# A helical minibinder on an oxidoreductase FAD/NAD(P)-binding domain

The starting design is a 76-residue minibinder that lays its second and third helices against an oxidoreductase FAD/NAD(P)-binding domain-containing protein from Microbacteriaceae.

Target sequence: MQLIAGGSGVVPLLAMARARAVADSAAPFRLLCSTRSPDDAMYADEISRLPPAAFTVSWVYTRQPPPGWPRTAGRVTDAELAQLCWPPAERPAVFVCGPTSFVEAVADALVRIGHEPARIRTERFGGSS

Starting binder: NKVKKKLNKFADKLIKRASSLSPKDRKILNEALKDHVKLRLEENKKKSDDDKKSDDELIEQLKSQLSFIYDAFMEQ

The predicted pose of the binder on its target:
């Protein structure tokens, strides 16, 4: 399963991730979190404690990365989605949640990479709050 | 709270659809849905009047989020 969060879109995705961590399933998850800066990263401490055997977490900073971060600030690119997410050949279920512009851009990029549109689900919400 | 009752009733409908889950997993999903409602309603109470959504907008948004969580949990 592939989870992709923009800003506060992490809230419903983390609610599902918590539930799955204690359920009878051990399916591997990848979580990509896009946020402005570490100061804006919601639930970062809890996300860091997700079981590493079951969860792979990647961070993208769009405005102000931490000091020494190896990536220039900006929105996630097609190349980065291809690198950080499950490949299309795995046919992952993909769940994208964030601002409208984020979910539209990411969904379009995933289809360009080769993911099936029918396996991509999006949830939009207004602004960061 | 009228908004909370409507959202919890909607969550109960989703849980009825989850008859294929074990009793343990159904309980876990129900708690996740109810906790999400509680968290989002508490966040909305903290907003200024200018930033608050109407009750109908909030119900619609949270129903969409509950369905999203449900679909993700049911995807194995």
């Amino acid at each position: 399963m592939q989870l992709i969060a923009g800003g506060s879109g992490v809230v419903p995705l983390l609610a599902m991730a918590r539930a799955r961590a204690v359920a009878d399933s051990a399916a591997p998850f990848r979580l990509l979190c896009s946020t402005r800066s570490p100061d804006d990263a919601m639930y970062a401490d809890e996300i860091s404690r997700l079981p590493p055997a079951a969860f792979t977490v990647s961070w993208v900073y769009t405005r102000q990365p931490p000091p020494g971060w190896p990536r220039t600030a900006g929105r996630v690119t097609d190349a980065e989605l291809a690198q950080l997410c499950w490949p299309p050949a795995e046919r992952p279920a993909v769940f994208v949640c964030g601002p409208t512009s984020f979910v539209e851009a990411v969904a379009d990029a995933l289809v360009r990479i080769g993911h099936e549109p029918a396996r991509i689900r999006t949830e939009r919400f207004g602004g960061s709050s | 709270n009228k908004v909370k009752k409507k959202l919890n009733k909607f969550a109960d409908k989703l849980i009825k659809r989850a008859s294929s889950l074990s009793p343990k997993d159904r309980k876990i999903l129900n708690e996740a849905l109810k906790d999400h409602v509680k968290l989002r309603l508490e966040e909305n109470k903290k907003k200024s009047d200018d930033d608050k959504k109407s009750d109908d907008e909030l119900i619609e948004q949270l129903k969409s989020q509950l369905s999203f969580i449900y679909d993700a949990f049911m995807e194995q």

Binder helix 2 rests on a target helix through I28 and H36. Helix 3 meets that same helix through I69 and F73, and bridges to the neighboring strands through F68 and A72. Binder S64 and Q65 meet target E123, while E75, in the binder's tail, pairs with target R119.

All structures and outcomes here are computed, not measured. Each step makes two replacements in the binder and is compared with the incumbent, the best design so far.

## Helix 3 and its surroundings

Step 1 is K24L/F68H. K24 grazes target V22 and D24, while F68 lies against target L13, F95, C97 and R121 through E123. The variant ranks lower and cannot be placed reliably. Histidine is smaller and more polar than phenylalanine, and may suit this largely nonpolar site poorly.

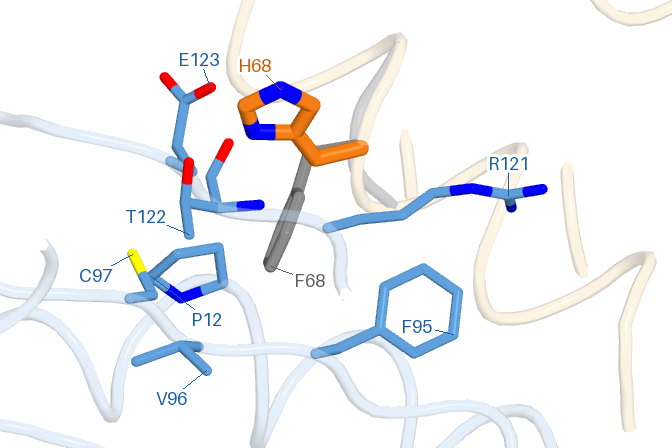
F68H overlaid on the incumbent's pose near target F95, C97 and R121, with the old side chain gray, the new one orange and target residues blue. The close-ups each come from a single predicted structure, whose polar contacts are dashed; a bond that most other predictions lack is treated as absent in the text.

Step 2, I69A/D71Y, alters an isoleucine resting on target P12 and M16 and an aspartate at the fringe of target F95 and R121. Predicted affinity decreases, and the binding mode is uncertain. Alanine may leave a gap against the target helix.

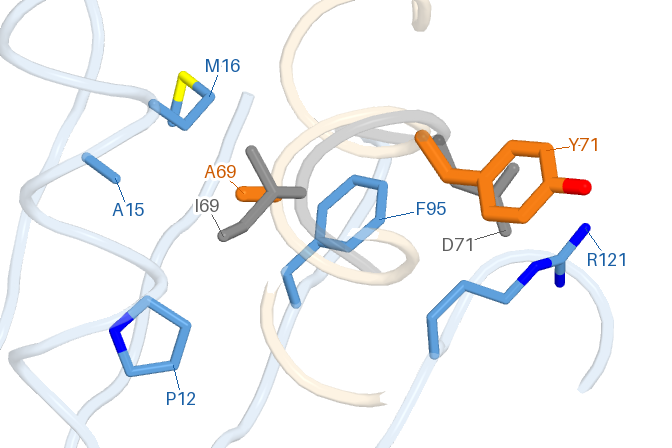
I69A/D71Y with target P12, M16, F95 and R121.

In step 3, F68L/Q76L replaces the ring beside target F95 and a terminal glutamine that brushes target R20 and S25. The predicted effect is negative, with no dependable pose. Leucine is hydrophobic but lacks the ring's broad face, so shape may matter as well as polarity.

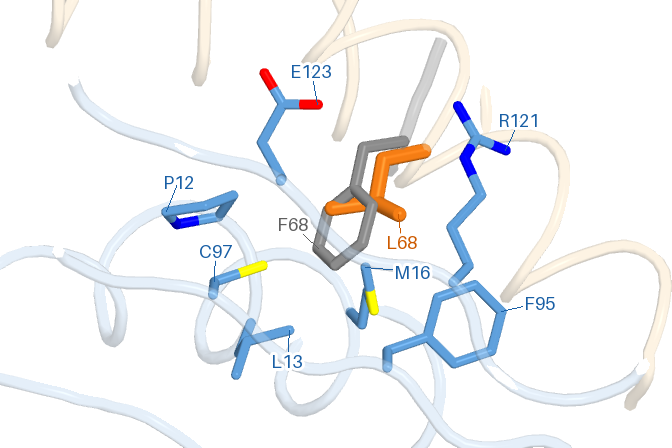
F68L with target L13, M16, F95 and C97.

Step 4 tests E43V/I69Y. Binder E43 skims target Y43, and I69 touches target P12 and M16. The pair ranks lower, and its placement is unresolved. Tyrosine may be too bulky for the space isoleucine occupies.

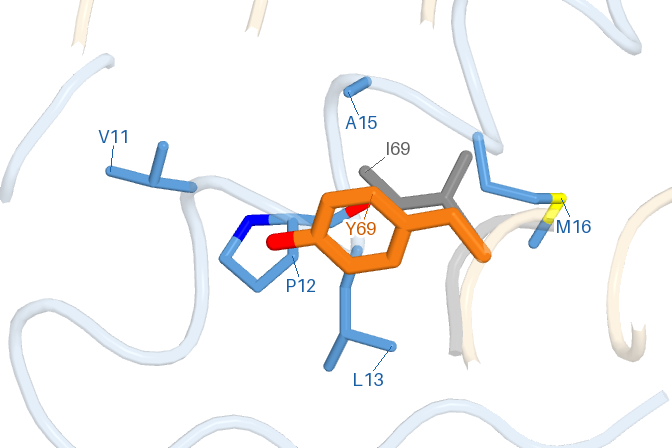
I69Y overlaid on the incumbent's pose near target P12 and M16.

Step 5 is A72R/E75R. A72 sits against target M16 and F95; E75 touches target M1, A93 and F95 besides forming its salt bridge. Predicted affinity decreases sharply, and no trustworthy complex emerges. One arginine probably crowds a tight nonpolar spot, while the other may repel target R119.

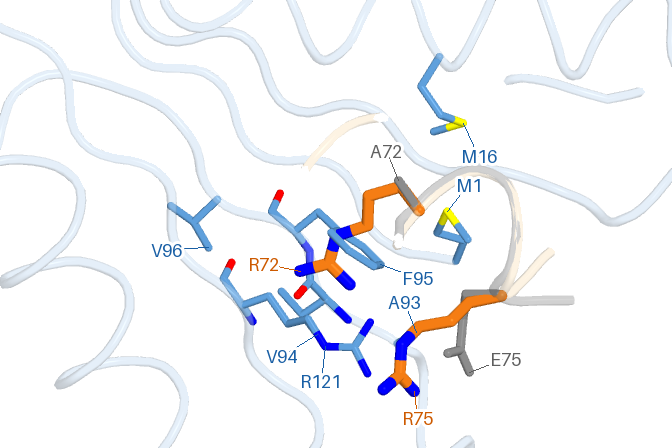
A72R/E75R overlaid on the incumbent's pose near target M1, M16 and F95.

Step 6, I28Y/F68N, changes the isoleucine against target A19, V22 and A23 along with the ring over the strands. It is predicted to diminish binding, and the pose is unclear. Asparagine offers little nonpolar surface, though the larger tyrosine could also be responsible.

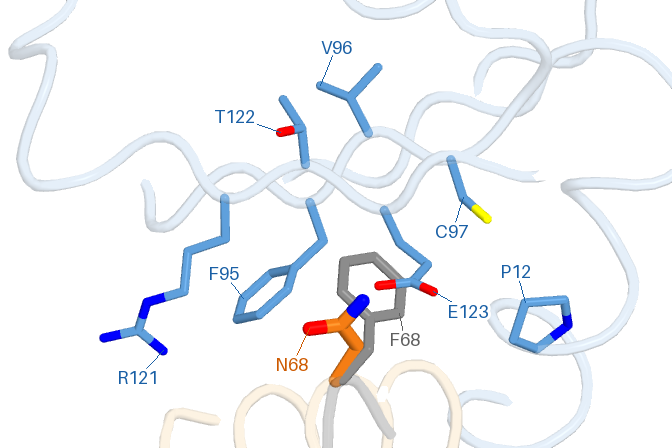
F68N overlaid on the incumbent's pose near target F95, C97 and E123.

Step 7 makes S64D/E75K, replacing the hydrogen-bond partner of target E123 and the salt-bridge partner of target R119. The variant ranks lower. No reliable pose is available, but each replacement would put like charges together, a plausible cause.

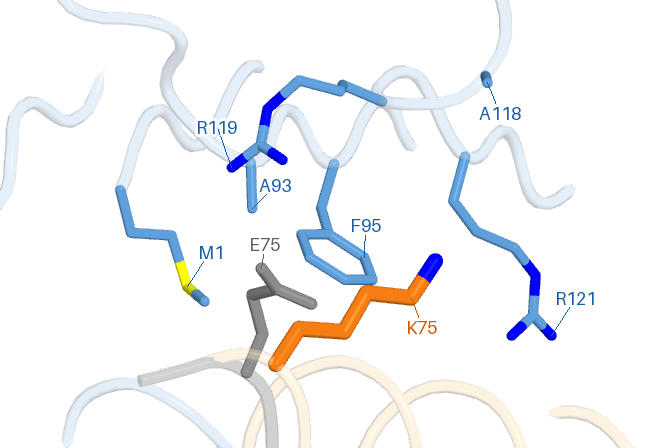
E75K with target M1, A93, F95 and R119.

## Along the target helix

Step 8 is A32L/F73L. A32 lightly touches target A15 and A19, and F73 covers target A19, R20 and A23. The predicted effect is negative, and the docking is uncertain. Target alanines let a partner approach closely, so leucine may crowd position 32 or cover less than the ring at 73.

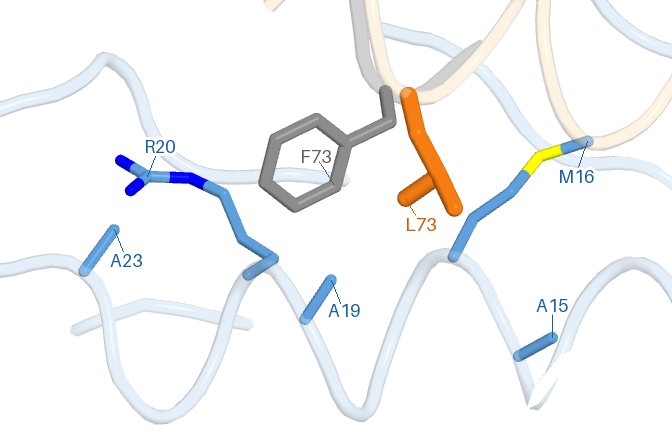
F73L with target A19, R20 and A23.

In step 9, A72W/F73I changes the methyl group facing target M16 and F95 and the adjacent ring on the target helix. The design ranks far lower, without a credible pose. Tryptophan probably needs more room than position 72 offers, and isoleucine may substitute poorly for a flat ring.

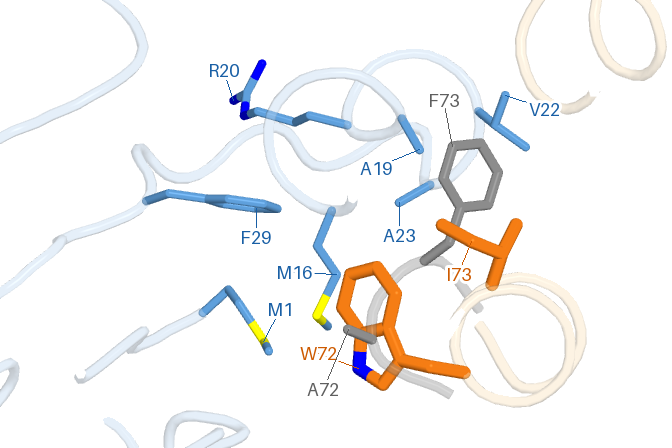
A72W/F73I with target M16, A19, R20 and A23.

Step 10, K24R/L39T, changes two peripheral residues: K24 near target V22 and D24, and L39, which grazes target V11 and Y43. Predicted affinity increases greatly, and this design becomes the incumbent.

Binder R24 forms a salt bridge with target D24 and a hydrogen bond to the backbone of target V22. T39 makes no persistent contact, while F68 gains one with target P12. Arginine's guanidinium group can donate hydrogen bonds in several directions, making it the likelier contributor, although neither replacement is tested alone.

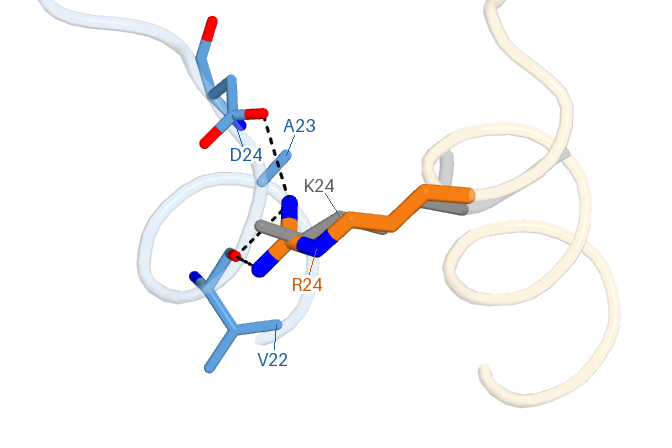
K24R with target V22, A23 and D24.

## The binder's tail

Step 11 applies I69A/E75Q to the new incumbent. I69 contacts target P12 and M16; E75 pairs with target R119, and its backbone here bonds to target R20. The predicted effect is strongly negative, and the pose is unresolved. Glutamine keeps glutamate's size but cannot form the salt bridge, and alanine removes hydrophobic surface. Either loss could matter.

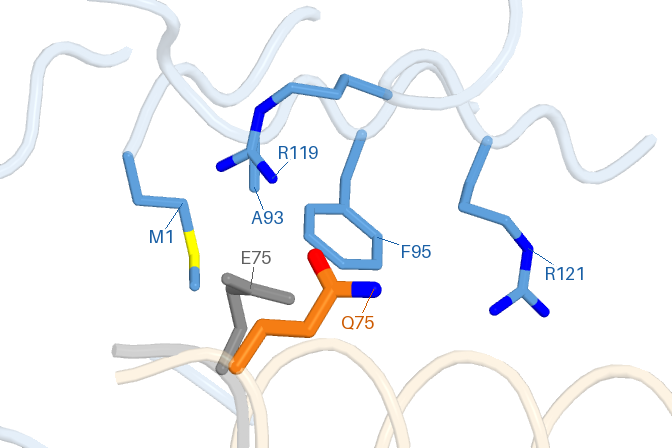
E75Q overlaid on the incumbent's pose near target F95, R119 and R121.

Step 12 is A72G/Q76P. A72 touches target M16 and F95, whereas Q76 now has no lasting contact. The pair is predicted to boost binding, and both replacements join the incumbent.

The G72 backbone hydrogen-bonds to target R20, and P76 brushes that same arginine. F68 gains target M16 and I69 gains target A15, while E75 loses target F95. Removing the methyl group may let helix 3 settle closer, consistent with the lower ranks of the bulky variants at 72. Proline may also help by restraining the tail.

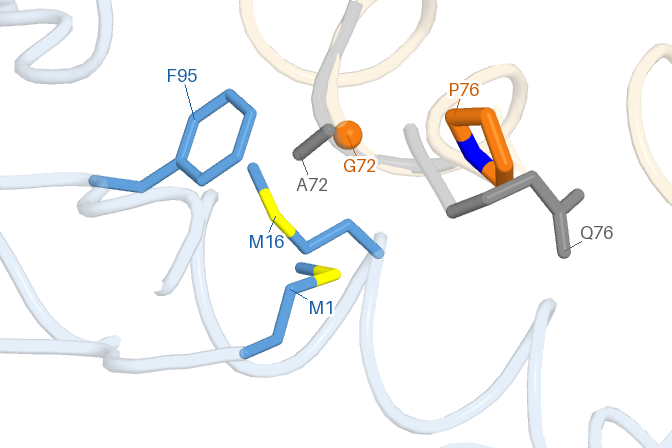
A72G/Q76P with target M1, M16 and F95.

## Across the hydrophobic face

Step 13 tries H36I/F73D. H36 rests on target V11 and P12, and F73 spans target A19, R20 and A23. The variant ranks far lower and has no well-defined placement. Although aspartate could attract target R20, it sacrifices the ring's nonpolar coverage, which may matter more. The share due to H36I is unknown.

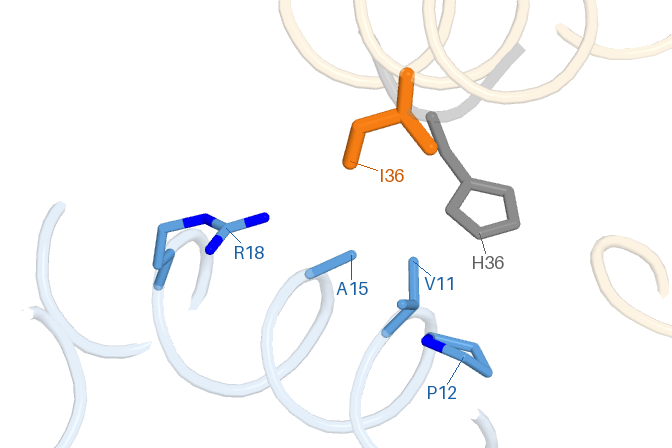
H36I overlaid on the incumbent's pose near target V11, P12 and A15.

Step 14, F68R/I69V, alters the ring between target M16 and the strands, and its neighbor against target P12, A15 and M16. Predicted affinity decreases steeply, leaving the pose in doubt. Arginine would bring charge into a hydrophobic site near target R121, while valine shortens the adjacent contact.

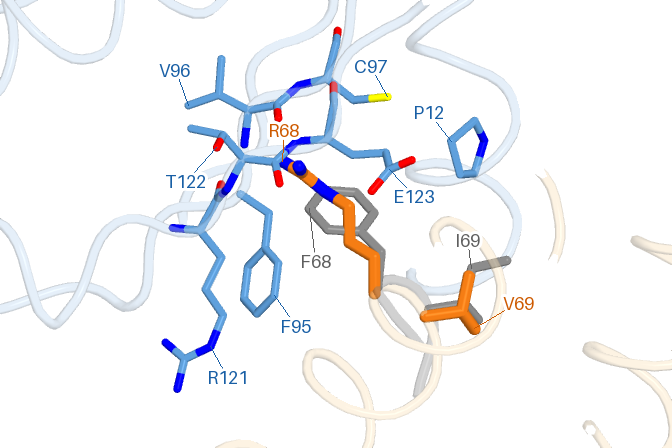
F68R/I69V overlaid on the incumbent's pose near target P12, F95 and R121.

Step 15 combines E43L, at the edge of target Y43, with F68S, in the site lined by target L13, M16, F95 and C97. It is predicted to diminish binding greatly. L43 touches target M42 and S68 hydrogen-bonds to target E123, but the ring's packing is gone. The new contacts apparently cannot compensate.

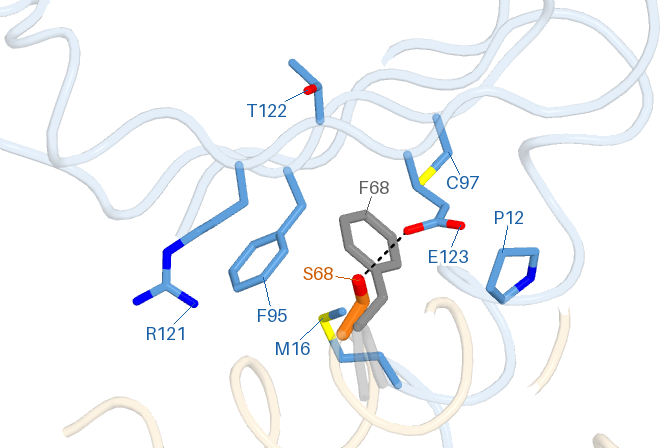
F68S with target M16, F95, C97 and E123.

Step 16 is R24M/I69F. Binder R24 bonds to target V22 and D24, and I69 lies on target P12, A15 and M16. The design ranks far lower. M24 holds no steady contact, F69 trades target P12 for A19, and H36 also loses target P12. Both the missing polar bonds and a shift caused by the larger ring are plausible explanations.

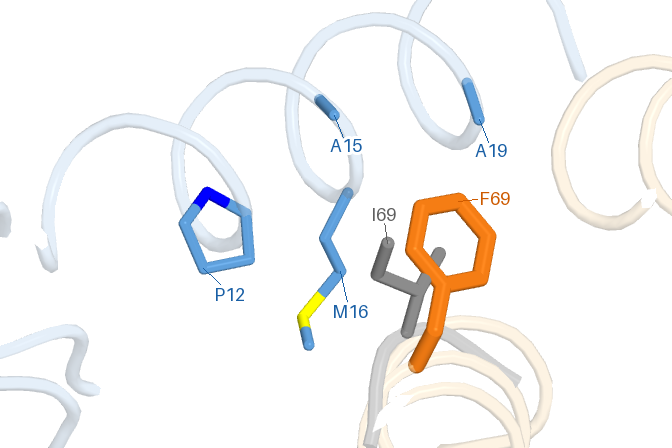
I69F with target P12, A15, M16 and A19.

In step 17, F68V/G72R replaces the ring against target M16 and F95 and the glycine bonded to target R20. The predicted effect is strongly negative, and the complex cannot be modelled with confidence. Valine probably underfills one site while arginine overfills the other.

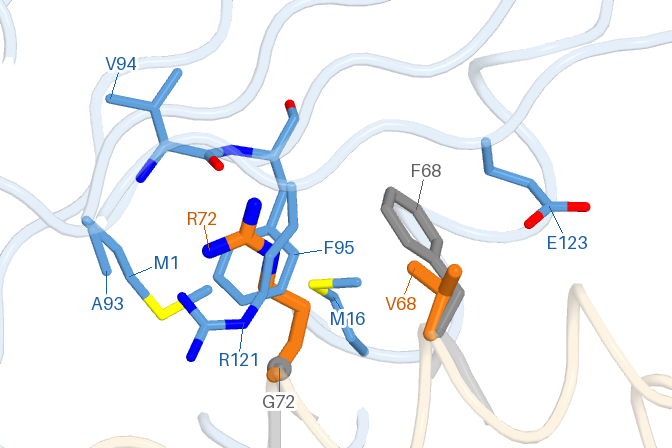
F68V/G72R overlaid on the incumbent's pose near target M16, F95 and R121.

## The complete interface

The best design is that of step 12, carrying K24R/L39T/A72G/Q76P. It ranks far higher than the starting design, and its interface is predicted with confidence.

Final binder: NKVKKKLNKFADKLIKRASSLSPRDRKILNEALKDHVKTRLEENKKKSDDDKKSDDELIEQLKSQLSFIYDGFMEP

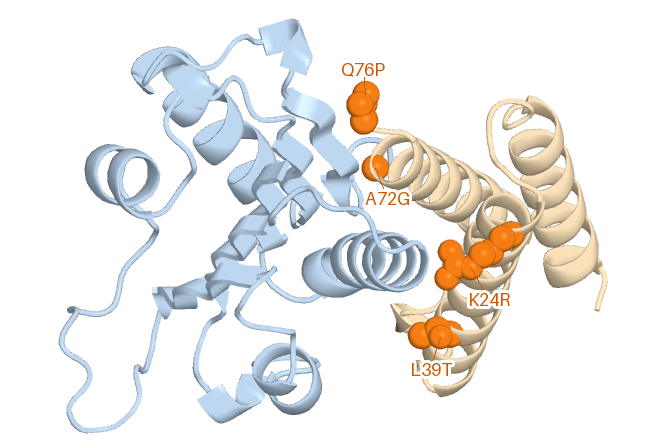
The final complex, with the target pale blue, the binder pale orange and side chains that differ from the start as orange spheres.

Because replacements come in pairs, preferences at single positions remain inferences. The predictions favor a hydrophobic center: phenylalanine at binder position 68 between target M16 and the strands, isoleucine at 69 against target P12, A15 and M16, and phenylalanine at 73 over target A19, R20 and A23. Binder I28 and H36 extend the contact along the target helix. Position 72 appears to need minimal bulk, with glycine, accompanied by P76, preferred.

Around this center, the predictions favor complementary polar groups: arginine at binder position 24 for target D24 and the V22 backbone, glutamate at 75 for target R119, and serine at 64 for target E123. Backbone groups at binder positions 72, 73 and 75 engage target R20. They disfavor giving up either phenylalanine, shrinking or enlarging I69, placing a large side chain at 72, removing the charge at 24 or 75, and setting like charges against target R119 or E123.